# Designing a nanobody against a Flavobacteriales glutaredoxin domain protein

The target, a glutaredoxin domain-containing protein from Flavobacteriales: MKYELYVGENCHDCKKVCRTIVEMRLDIPVKNIDKGEIPPIDLFIFPALITTDGDLKAYGMDIVHFLKDQRNKAPRLSIFHRLMNFVREHC

The starting nanobody: QVQLQESGGGLVQPGGSLRLSCAASGDISTFNLLGWYRQSPGKQRELVATISKKGKAYHVYSVKGRFTISRENAKNAWYLQMNSLKPEDTGVYYCHAQYGRTVPSWGQGTQVTVSS

Here is the predicted structure of the unmutated complex.
């Protein structure tokens, strides 16, 4: 199962969830609707976590609870540099 | 302008149940998302549950399995069935209707108090 995170500009919870994704070393693409990314379903609350086939899994900070329930991934290396760049570019 | 009014709040013991209703003054089938939010003292308003135009429900983790959102387009109403209530569920519950990314319509709120 592959997930995508949809965010918008000026979205406080989006930044928090993006940081959590990096800290958990998850490979989840972040897509910004205010930068022209088109989600596969209509989305009205952000951030939104969906599957690539359009199944909504969670909104907002509840995404953190959902991802922790799905978690059994090995840790990834060198999180600090990626966190600083990722948050600035995508969130 | 669609106006929203909550009802069904009250005082209940832990483990009890309440059913909240939101009545709209007009056609709710045009909204993309209907929902319930709550605000506990000293906290920001938080999402509780949503139901989409097509009837797909979403419940936040803290209420999943205890609360159920539902809708009746014919009555211009939606509901929140709250079972197994806990003291941490205490707060003012607001119904919410969202059209696109515009400013949502809100009800005035109904108090729910879960206290022994």
């Amino acid at each position: 199962m592959k997930y995508e995170l949809y965010v918008g500009e000026n979205c406080h919870d989006c930044k928090k969830v993006c940081r959590t994704i990096v800290e958990m070393r998850l490979d989840i693409p972040v897509k910004n609707i205010d930068k022209g990314e088109i989600p596969p379903i209509d989305l009205f609350i952000f951030p939104a976590l969906i599957t690539t086939d359009g199944d909504l899994k969670a909104y907002g900070m509840d995404i953190v609870h959902f991802l922790k329930d799905q978690r059994n991934k090995a840790p990834r290396l060198s999180i600090f540099h990626r966190l600083m760049n990722f948050v600035r570019e995508h969130c | 302008q669609v106006q929203l009014q909550e009802s069904g709040g009250g005082l209940v013991q832990p483990g009890g149940s309440l059913r909240l209703s939101c009545a709209a003054s007009g056609d709710i089938s045009t909204f993309n998302l209907l929902g319930w939010y709550r605000q506990s003292p000293g906290k920001q308003r938080e999402l509780v549950a949503t139901i989409s135009k097509k009837g797909k429900a979403y419940h936040v983790y803290s209420v999943k399995g205890r609360f159920t959102i539902s809708r009746e387009n014919a009555k211009n109403a939606w509901y929140l069935q709250m079972n197994s209530l806990k003291p941490e569920d205490t707060g003012v519950y607001y119904c919410h209707a969202q059209y696109g990314r515009t400013v949502p319509s809100w009800g005035q709120g109904t108090q729910v108090t879960v206290s022994s």

Residues are numbered sequentially along each chain, not by an antibody scheme. All structures and outcomes described here were predicted from a structural model and remain unverified by experiment.

The site spanned target loops bearing Phe44, Ile45 and Asp55, a strand bearing Ala58 and Tyr59, and a helix bearing Asp62 and His65. In the binder's CDR1, Asn32 lay against Phe44 and Leu33 against Ile45. In CDR2, Lys56 formed a salt bridge with Asp55, while Tyr58 rested on Ala58 and Tyr59 and hydrogen-bonded to both Asp62 and the Tyr59 backbone.

From the binder's framework, Leu47 met Tyr59, Val60 met Asp62, and Tyr61 touched His65 and made a backbone hydrogen bond to Asp62. In CDR3, Gln98 hydrogen-bonded to the Phe44 backbone, and Arg101 reached the target's Ile33, Asp34 and Phe46.

Each trial edited the running best, initially the starting design, and was compared with it.

## CDR2 and CDR3

Trial 1 made Y58R+G100L, which in our computational screen was predicted to weaken binding greatly. The variant could not be placed reliably on the target. Arginine lacks the ring that the binder's Tyr58 had laid against the target strand, and leucine added bulk where Gly100 had only grazed Phe44. Either might have been responsible, and neither was kept.

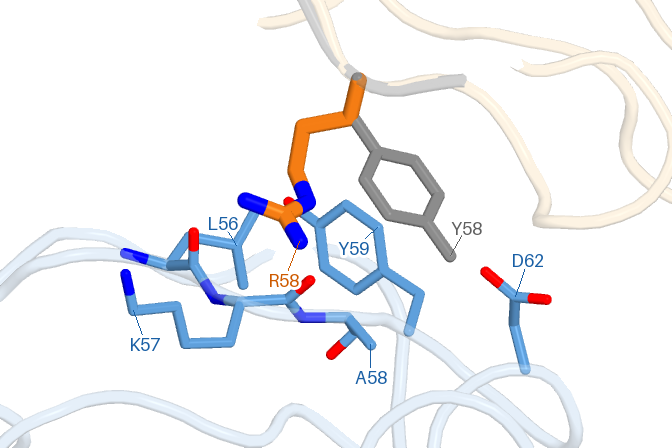
Y58R is laid onto the earlier pose near target Ala58, Tyr59 and Asp62, with the old side chain gray, the new one orange and target residues blue. The close-ups each come from a single predicted structure, whose polar contacts are dashed; the text counts only contacts that most of the models share.

Trial 2 made A57I+P104Q. Put simply, the pair was predicted to make the binder stick more tightly. Neither position, one in CDR2 and one in CDR3, held a steady contact with the target before or after, so the contacts did not explain the gain. Both edits entered the running best.

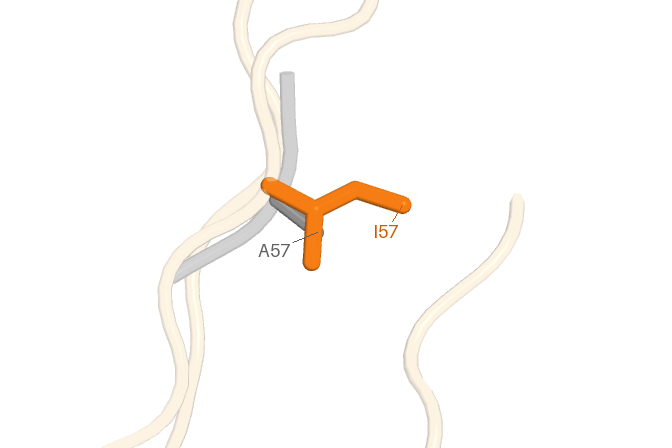
A57I is shown with no target residue close enough to be drawn.

Trial 3 made T50E+R101K, and what this produced was much weaker predicted binding, with no dependable pose. The binder's Thr50 had lightly touched the target's Ile45 and Tyr59, a greasy setting that would probably suit a carboxylate poorly. Lysine retained the charge of Arg101 but not its flat guanidinium group, useful for pairing with the target's Asp34 and lying against Phe46. The effects could not be separated, and both edits were dropped.

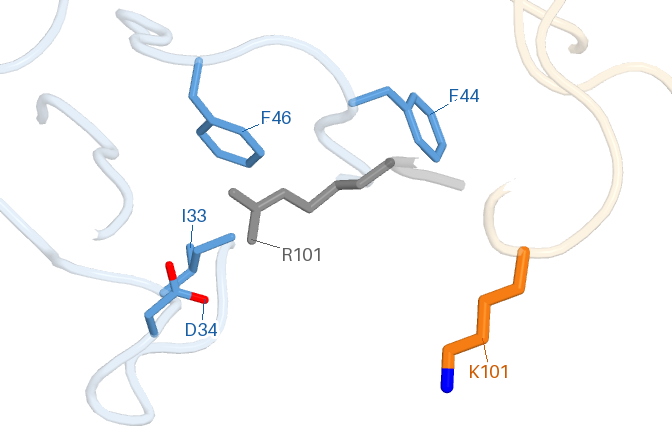
R101K is laid onto the earlier pose beside target Ile33, Asp34, Phe44 and Phe46.

## The target loops around Phe44 and Asp55

Trial 4 made N32K alone, which was predicted to strengthen binding. The binder's Lys32 preserved the contact with the target's Phe44 and added a salt bridge to Asp42. Lysine plausibly suited this spot because its hydrocarbon stem could lie against the ring while its charged tip reached the acid.

Nearby, the binder's Leu33 gained contact with Phe44, and Gln98 traded its hydrogen bond for packing against that residue. The binder's Lys56 also met the target's Leu56, while Val60 left Asp62 and Arg101 left the target's Ile33. N32K was carried forward.

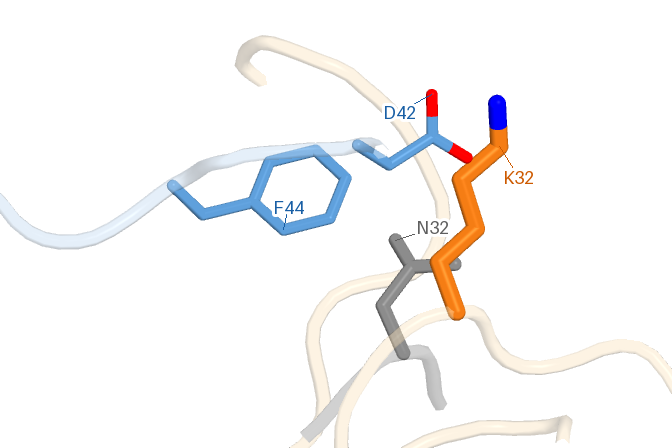
N32K is shown with target Asp42 and Phe44.

Trial 5 made L33E+K56L, and the binder was expected to stick about as well as before. Its Glu33 still touched Phe44 but lost Ile45, and its new Leu56 still touched the target's Leu56 but could not pair with Asp55. The contacts did not explain why these losses cost so little. The running best was unchanged.

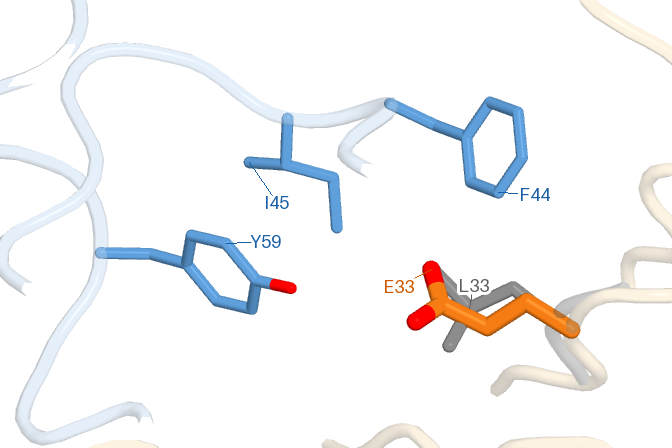
L33E is shown with target Phe44, Ile45 and Tyr59.

Trial 6 made K56F, which produced far weaker predicted binding. The binder's Phe56 retained contact with the target's Leu56 and gave up the Asp55 salt bridge. Since leucine had lost the same bridge in trial 5, charge alone was an incomplete explanation. The rigid ring may have fitted poorly, or L33E may have offset a cost in that earlier pair. Lys56 stayed.

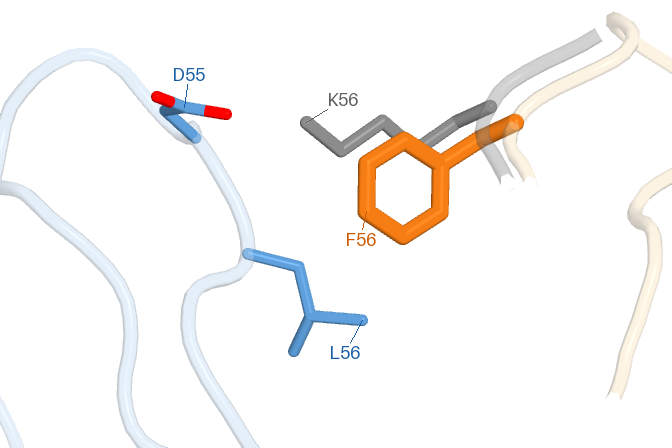
K56F is shown with target Asp55 and Leu56.

Trial 7 made Q98R+G100S, which was predicted to leave binding essentially unchanged. The binder's Arg98 lay against Phe44 as glutamine had, suggesting that either long side chain could serve, and Ser100 only brushed the same residue. Arg101 regained the target's Ile33, while Lys56 slipped off the target's Leu56. Neither edit was retained.

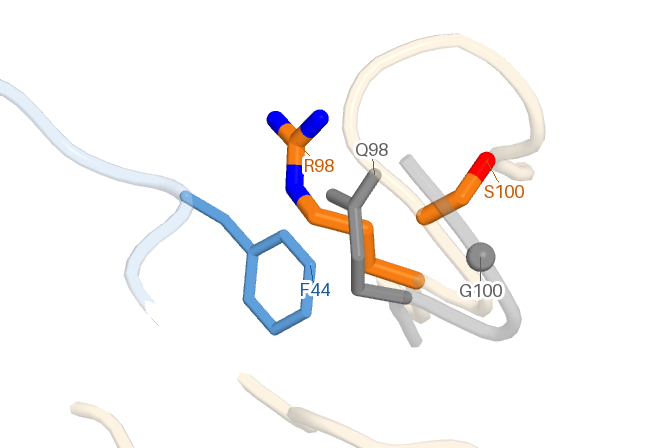
Q98R+G100S is shown with target Phe44.

Trial 8 made K32N+G100R, and the modelled binder stuck less tightly. Restoring the binder's Asn32 removed the Asp42 salt bridge, and Arg100 made only glancing contact with Phe44. Several contacts reverted too: Leu33 left Phe44, Lys56 left the target's Leu56, and Gln98 recovered its hydrogen bond. This agreed with the benefit of lysine in trial 4, although Arg100 might have contributed. Both edits were discarded.

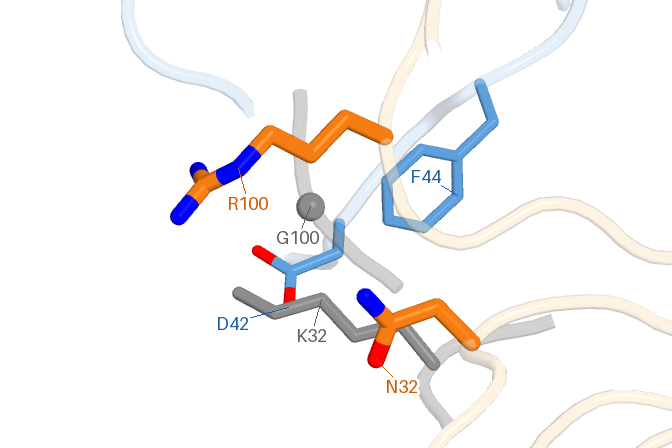
K32N+G100R is shown with target Asp42 and Phe44.

## The Ile45 and Tyr59 patch and its surroundings

Trial 9 made T50F+G100S, which produced a large drop in predicted binding. The binder's Phe50 pressed more fully against the target's Ile45 and Tyr59 than threonine had, but its Leu47 lost Tyr59. Ser100 remained peripheral and had been tolerated in trial 7, so crowding by the new ring was the likelier cause. The extra hydrophobic contact was not enough, and the pair was dropped.

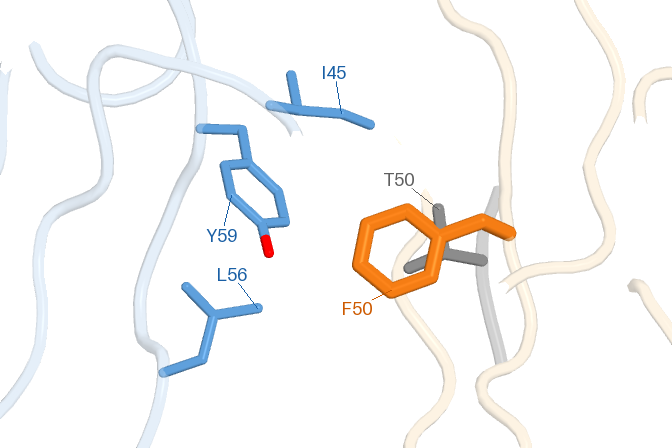
T50F is shown with target Ile45, Leu56 and Tyr59.

Trial 10 made F31Y+G100T, which the calculations predicted to strengthen binding. The binder's Tyr31 had no steady target contact, like the phenylalanine before it, and Thr100 skimmed Phe44 as glycine had. Lys32, however, now lay against Asp42 as well as forming the salt bridge. A subtle adjustment of the loops was possible, but neither edit could be credited alone. Both joined the running best.

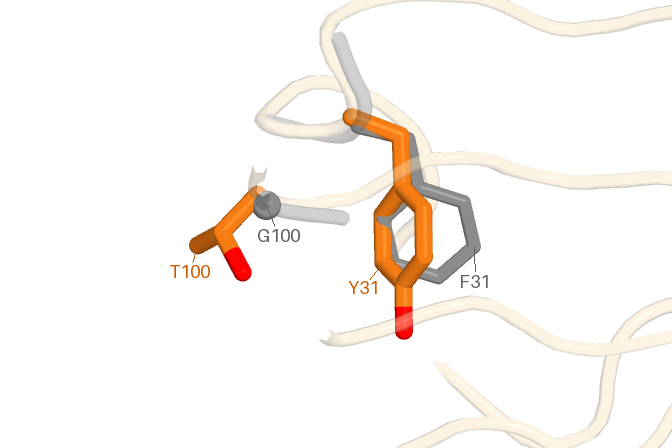
F31Y+G100T is shown with no target residue close enough to be drawn.

Trial 11 made T50S+Y58V, and the binder was expected to stick far less tightly. No trustworthy pose emerged. Serine removed a methyl group beside the target's Ile45 and Tyr59. Valine could offer neither the side-chain hydrogen bonding of the binder's Tyr58 nor its broad cover of the target's Leu56, Ala58 and Tyr59. Either loss could have mattered, and neither edit was kept.

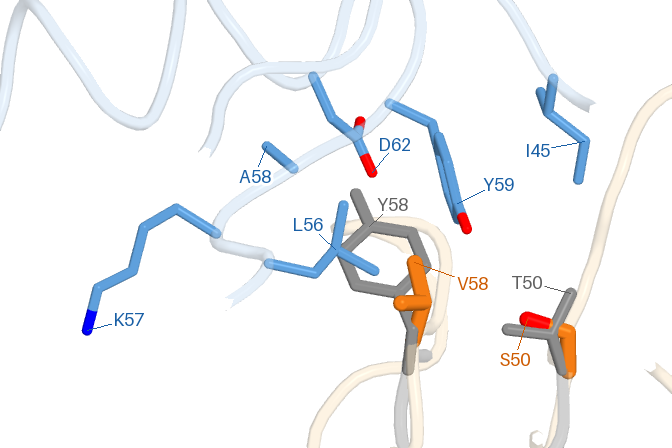
T50S+Y58V is laid onto the earlier pose near target Ile45, Ala58, Tyr59 and Asp62.

Trial 12 made K56E+T100N, which produced weaker predicted binding. The binder's Glu56 lost both Asp55 and the target's Leu56, as might be expected of an acid placed near another acid. Asn100 also lost the faint contact with Phe44, so the charge reversal was not isolated. Arg101 formed a salt bridge with the target's Asp34, but this did not make up the difference. The running best stood.

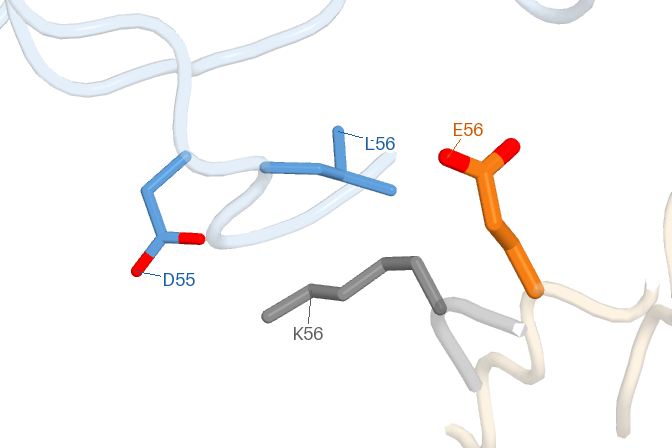
K56E is shown with target Asp55 and Leu56.

Trial 13 made T50A alone, which was predicted to weaken binding sharply. The binder's Ala50 made no steady target contact, and the pose shifted. Its Tyr58 gained Ile45 and its His59 formed a backbone hydrogen bond with the target's Tyr59, but the Lys32 and Lys56 salt bridges both broke. Despite its light contacts, Thr50 therefore seemed to help seat the whole binder, and it was retained.

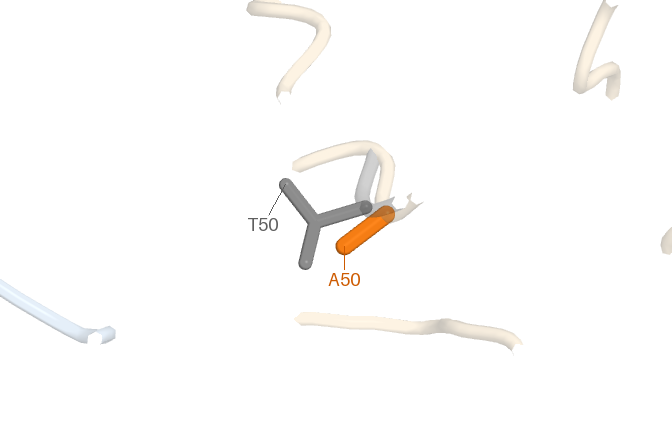
T50A is shown with the old binder laid onto the new pose and no target residue close enough to be drawn.

## Side chains facing Phe44 and the target strand

Trial 14 made L33N+Y58M, and the modelled binder held on much less tightly. Its Asn33 kept Phe44 but lost Ile45. Its Met58 lay along the target's Leu56, Lys57 and Ala58, but lost Tyr59 and both of tyrosine's hydrogen bonds. Methionine apparently supplied nonpolar surface without the polar anchoring, although Asn33 may have shared the blame. Both edits were dropped.

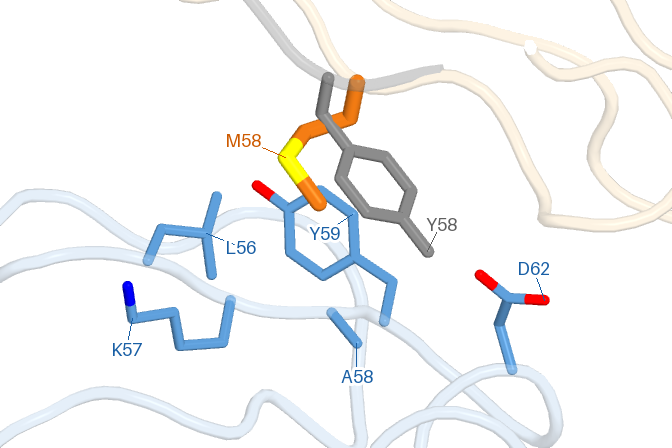
Y58M is shown with target Leu56, Lys57, Ala58, Tyr59 and Asp62.

Trial 15 made L33I, which produced weaker predicted binding. The binder's Ile33 touched Phe44 but no longer Ile45, and Lys56 lost the target's Leu56, although Arg101 gained Asp34 and Phe44. Isoleucine branches nearer the backbone than leucine and may have fitted less well. Losing Ile45 was probably not the whole reason, because the pair in trial 5 had tolerated that loss. Leu33 stayed.

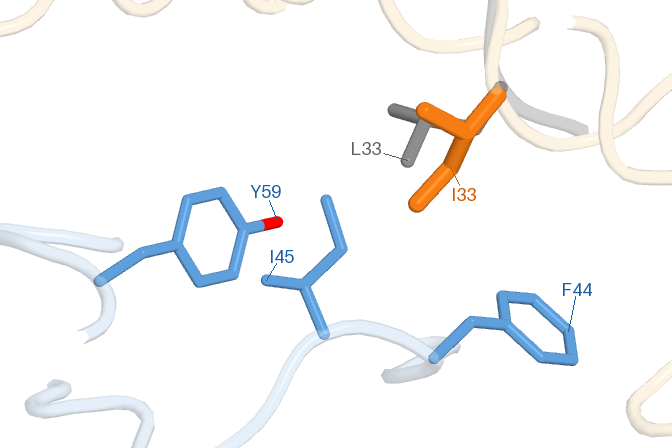
L33I is shown with target Phe44, Ile45 and Tyr59.

Trial 16 made Q98G, which was predicted to weaken binding greatly. The binder's Gly98 scarcely reached Phe44, and contacts gained by Arg101 with the target's Ile33 and Asp34 did not compensate. Given the tolerance of arginine in trial 7, this position seemed to need a side chain long enough to cover the ring. Glycine may also have loosened CDR3. Gln98 was kept.

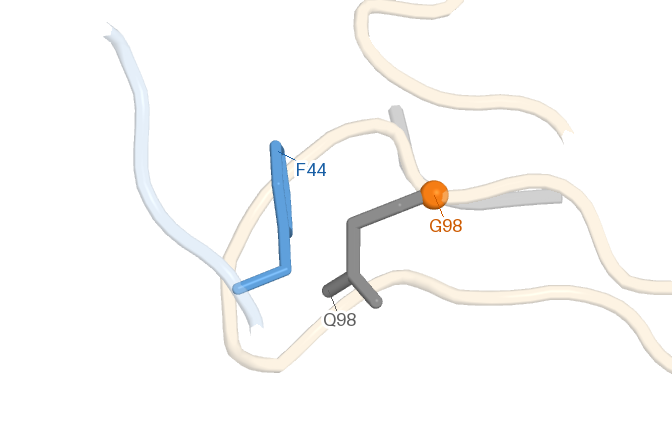
Q98G is shown with target Phe44.

Trial 17 made Y58R alone, and the binder was expected to stick far less tightly. As in trial 1, its position on the target was uncertain, but here no second edit was involved. Even a positive charge near the target's Asp62 apparently could not replace tyrosine's combination of flat packing and hydrogen bonding. The edit was discarded.

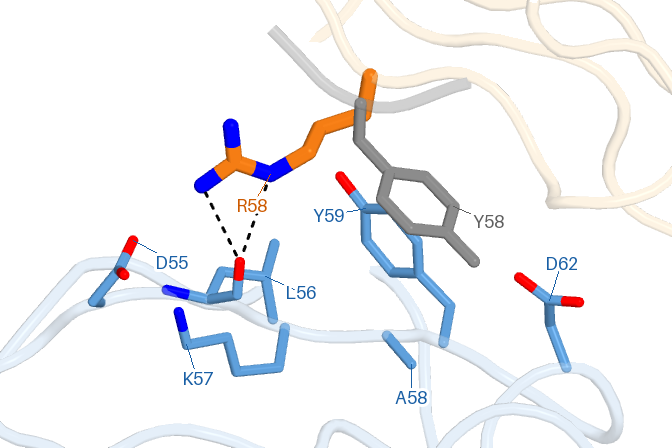
Y58R is shown with target Asp55, Leu56, Lys57, Ala58, Tyr59 and Asp62.

## The complete interface

The overall best design came from trial 10 and carried F31Y+N32K+A57I+G100T+P104Q. It was predicted to bind much more strongly than the start, with a confidently modelled interface.

Its sequence: QVQLQESGGGLVQPGGSLRLSCAASGDISTYKLLGWYRQSPGKQRELVATISKKGKIYHVYSVKGRFTISRENAKNAWYLQMNSLKPEDTGVYYCHAQYTRTVQSWGQGTQVTVSS

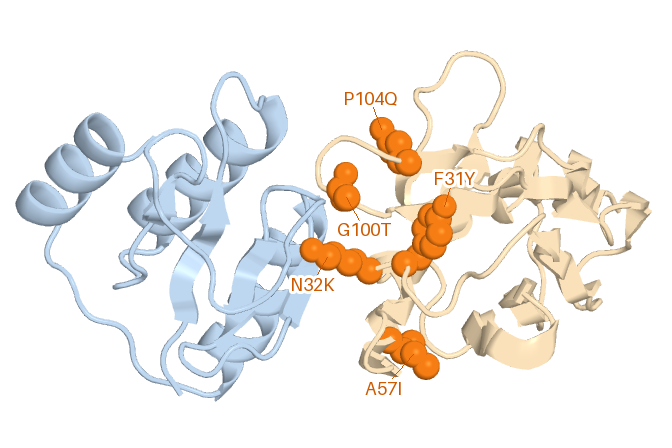
The whole final complex is shown with the target pale blue, the binder pale orange and the side chains that differ from the start as orange spheres.

The predictions favored a binder that covered the target's Phe44, Ile45 and Tyr59 while pairing with the surrounding acids. At binder position 58 they favored tyrosine, lying along the strand and hydrogen-bonding to Asp62 and the Tyr59 backbone. Around Phe44 they favored lysine at 32 to reach Asp42, leucine at 33, and a long side chain such as glutamine at 98. Threonine was preferred at 50 despite its light contacts. Lysine at 56 paired with Asp55, although leucine was tolerated alongside L33E.

The binder's Leu47 and Tyr61 completed the interface but were never varied. Its Tyr31, Ile57, Thr100 and Gln104 arrived in favorable pairs, so their individual value remained unknown.

The predictions argued most directly against arginine at binder position 58, alanine at 50, phenylalanine at 56, glycine at 98 and isoleucine at 33. Paired edits also counseled against other replacements of Tyr58 or Thr50, and against an acid facing the target's Asp55.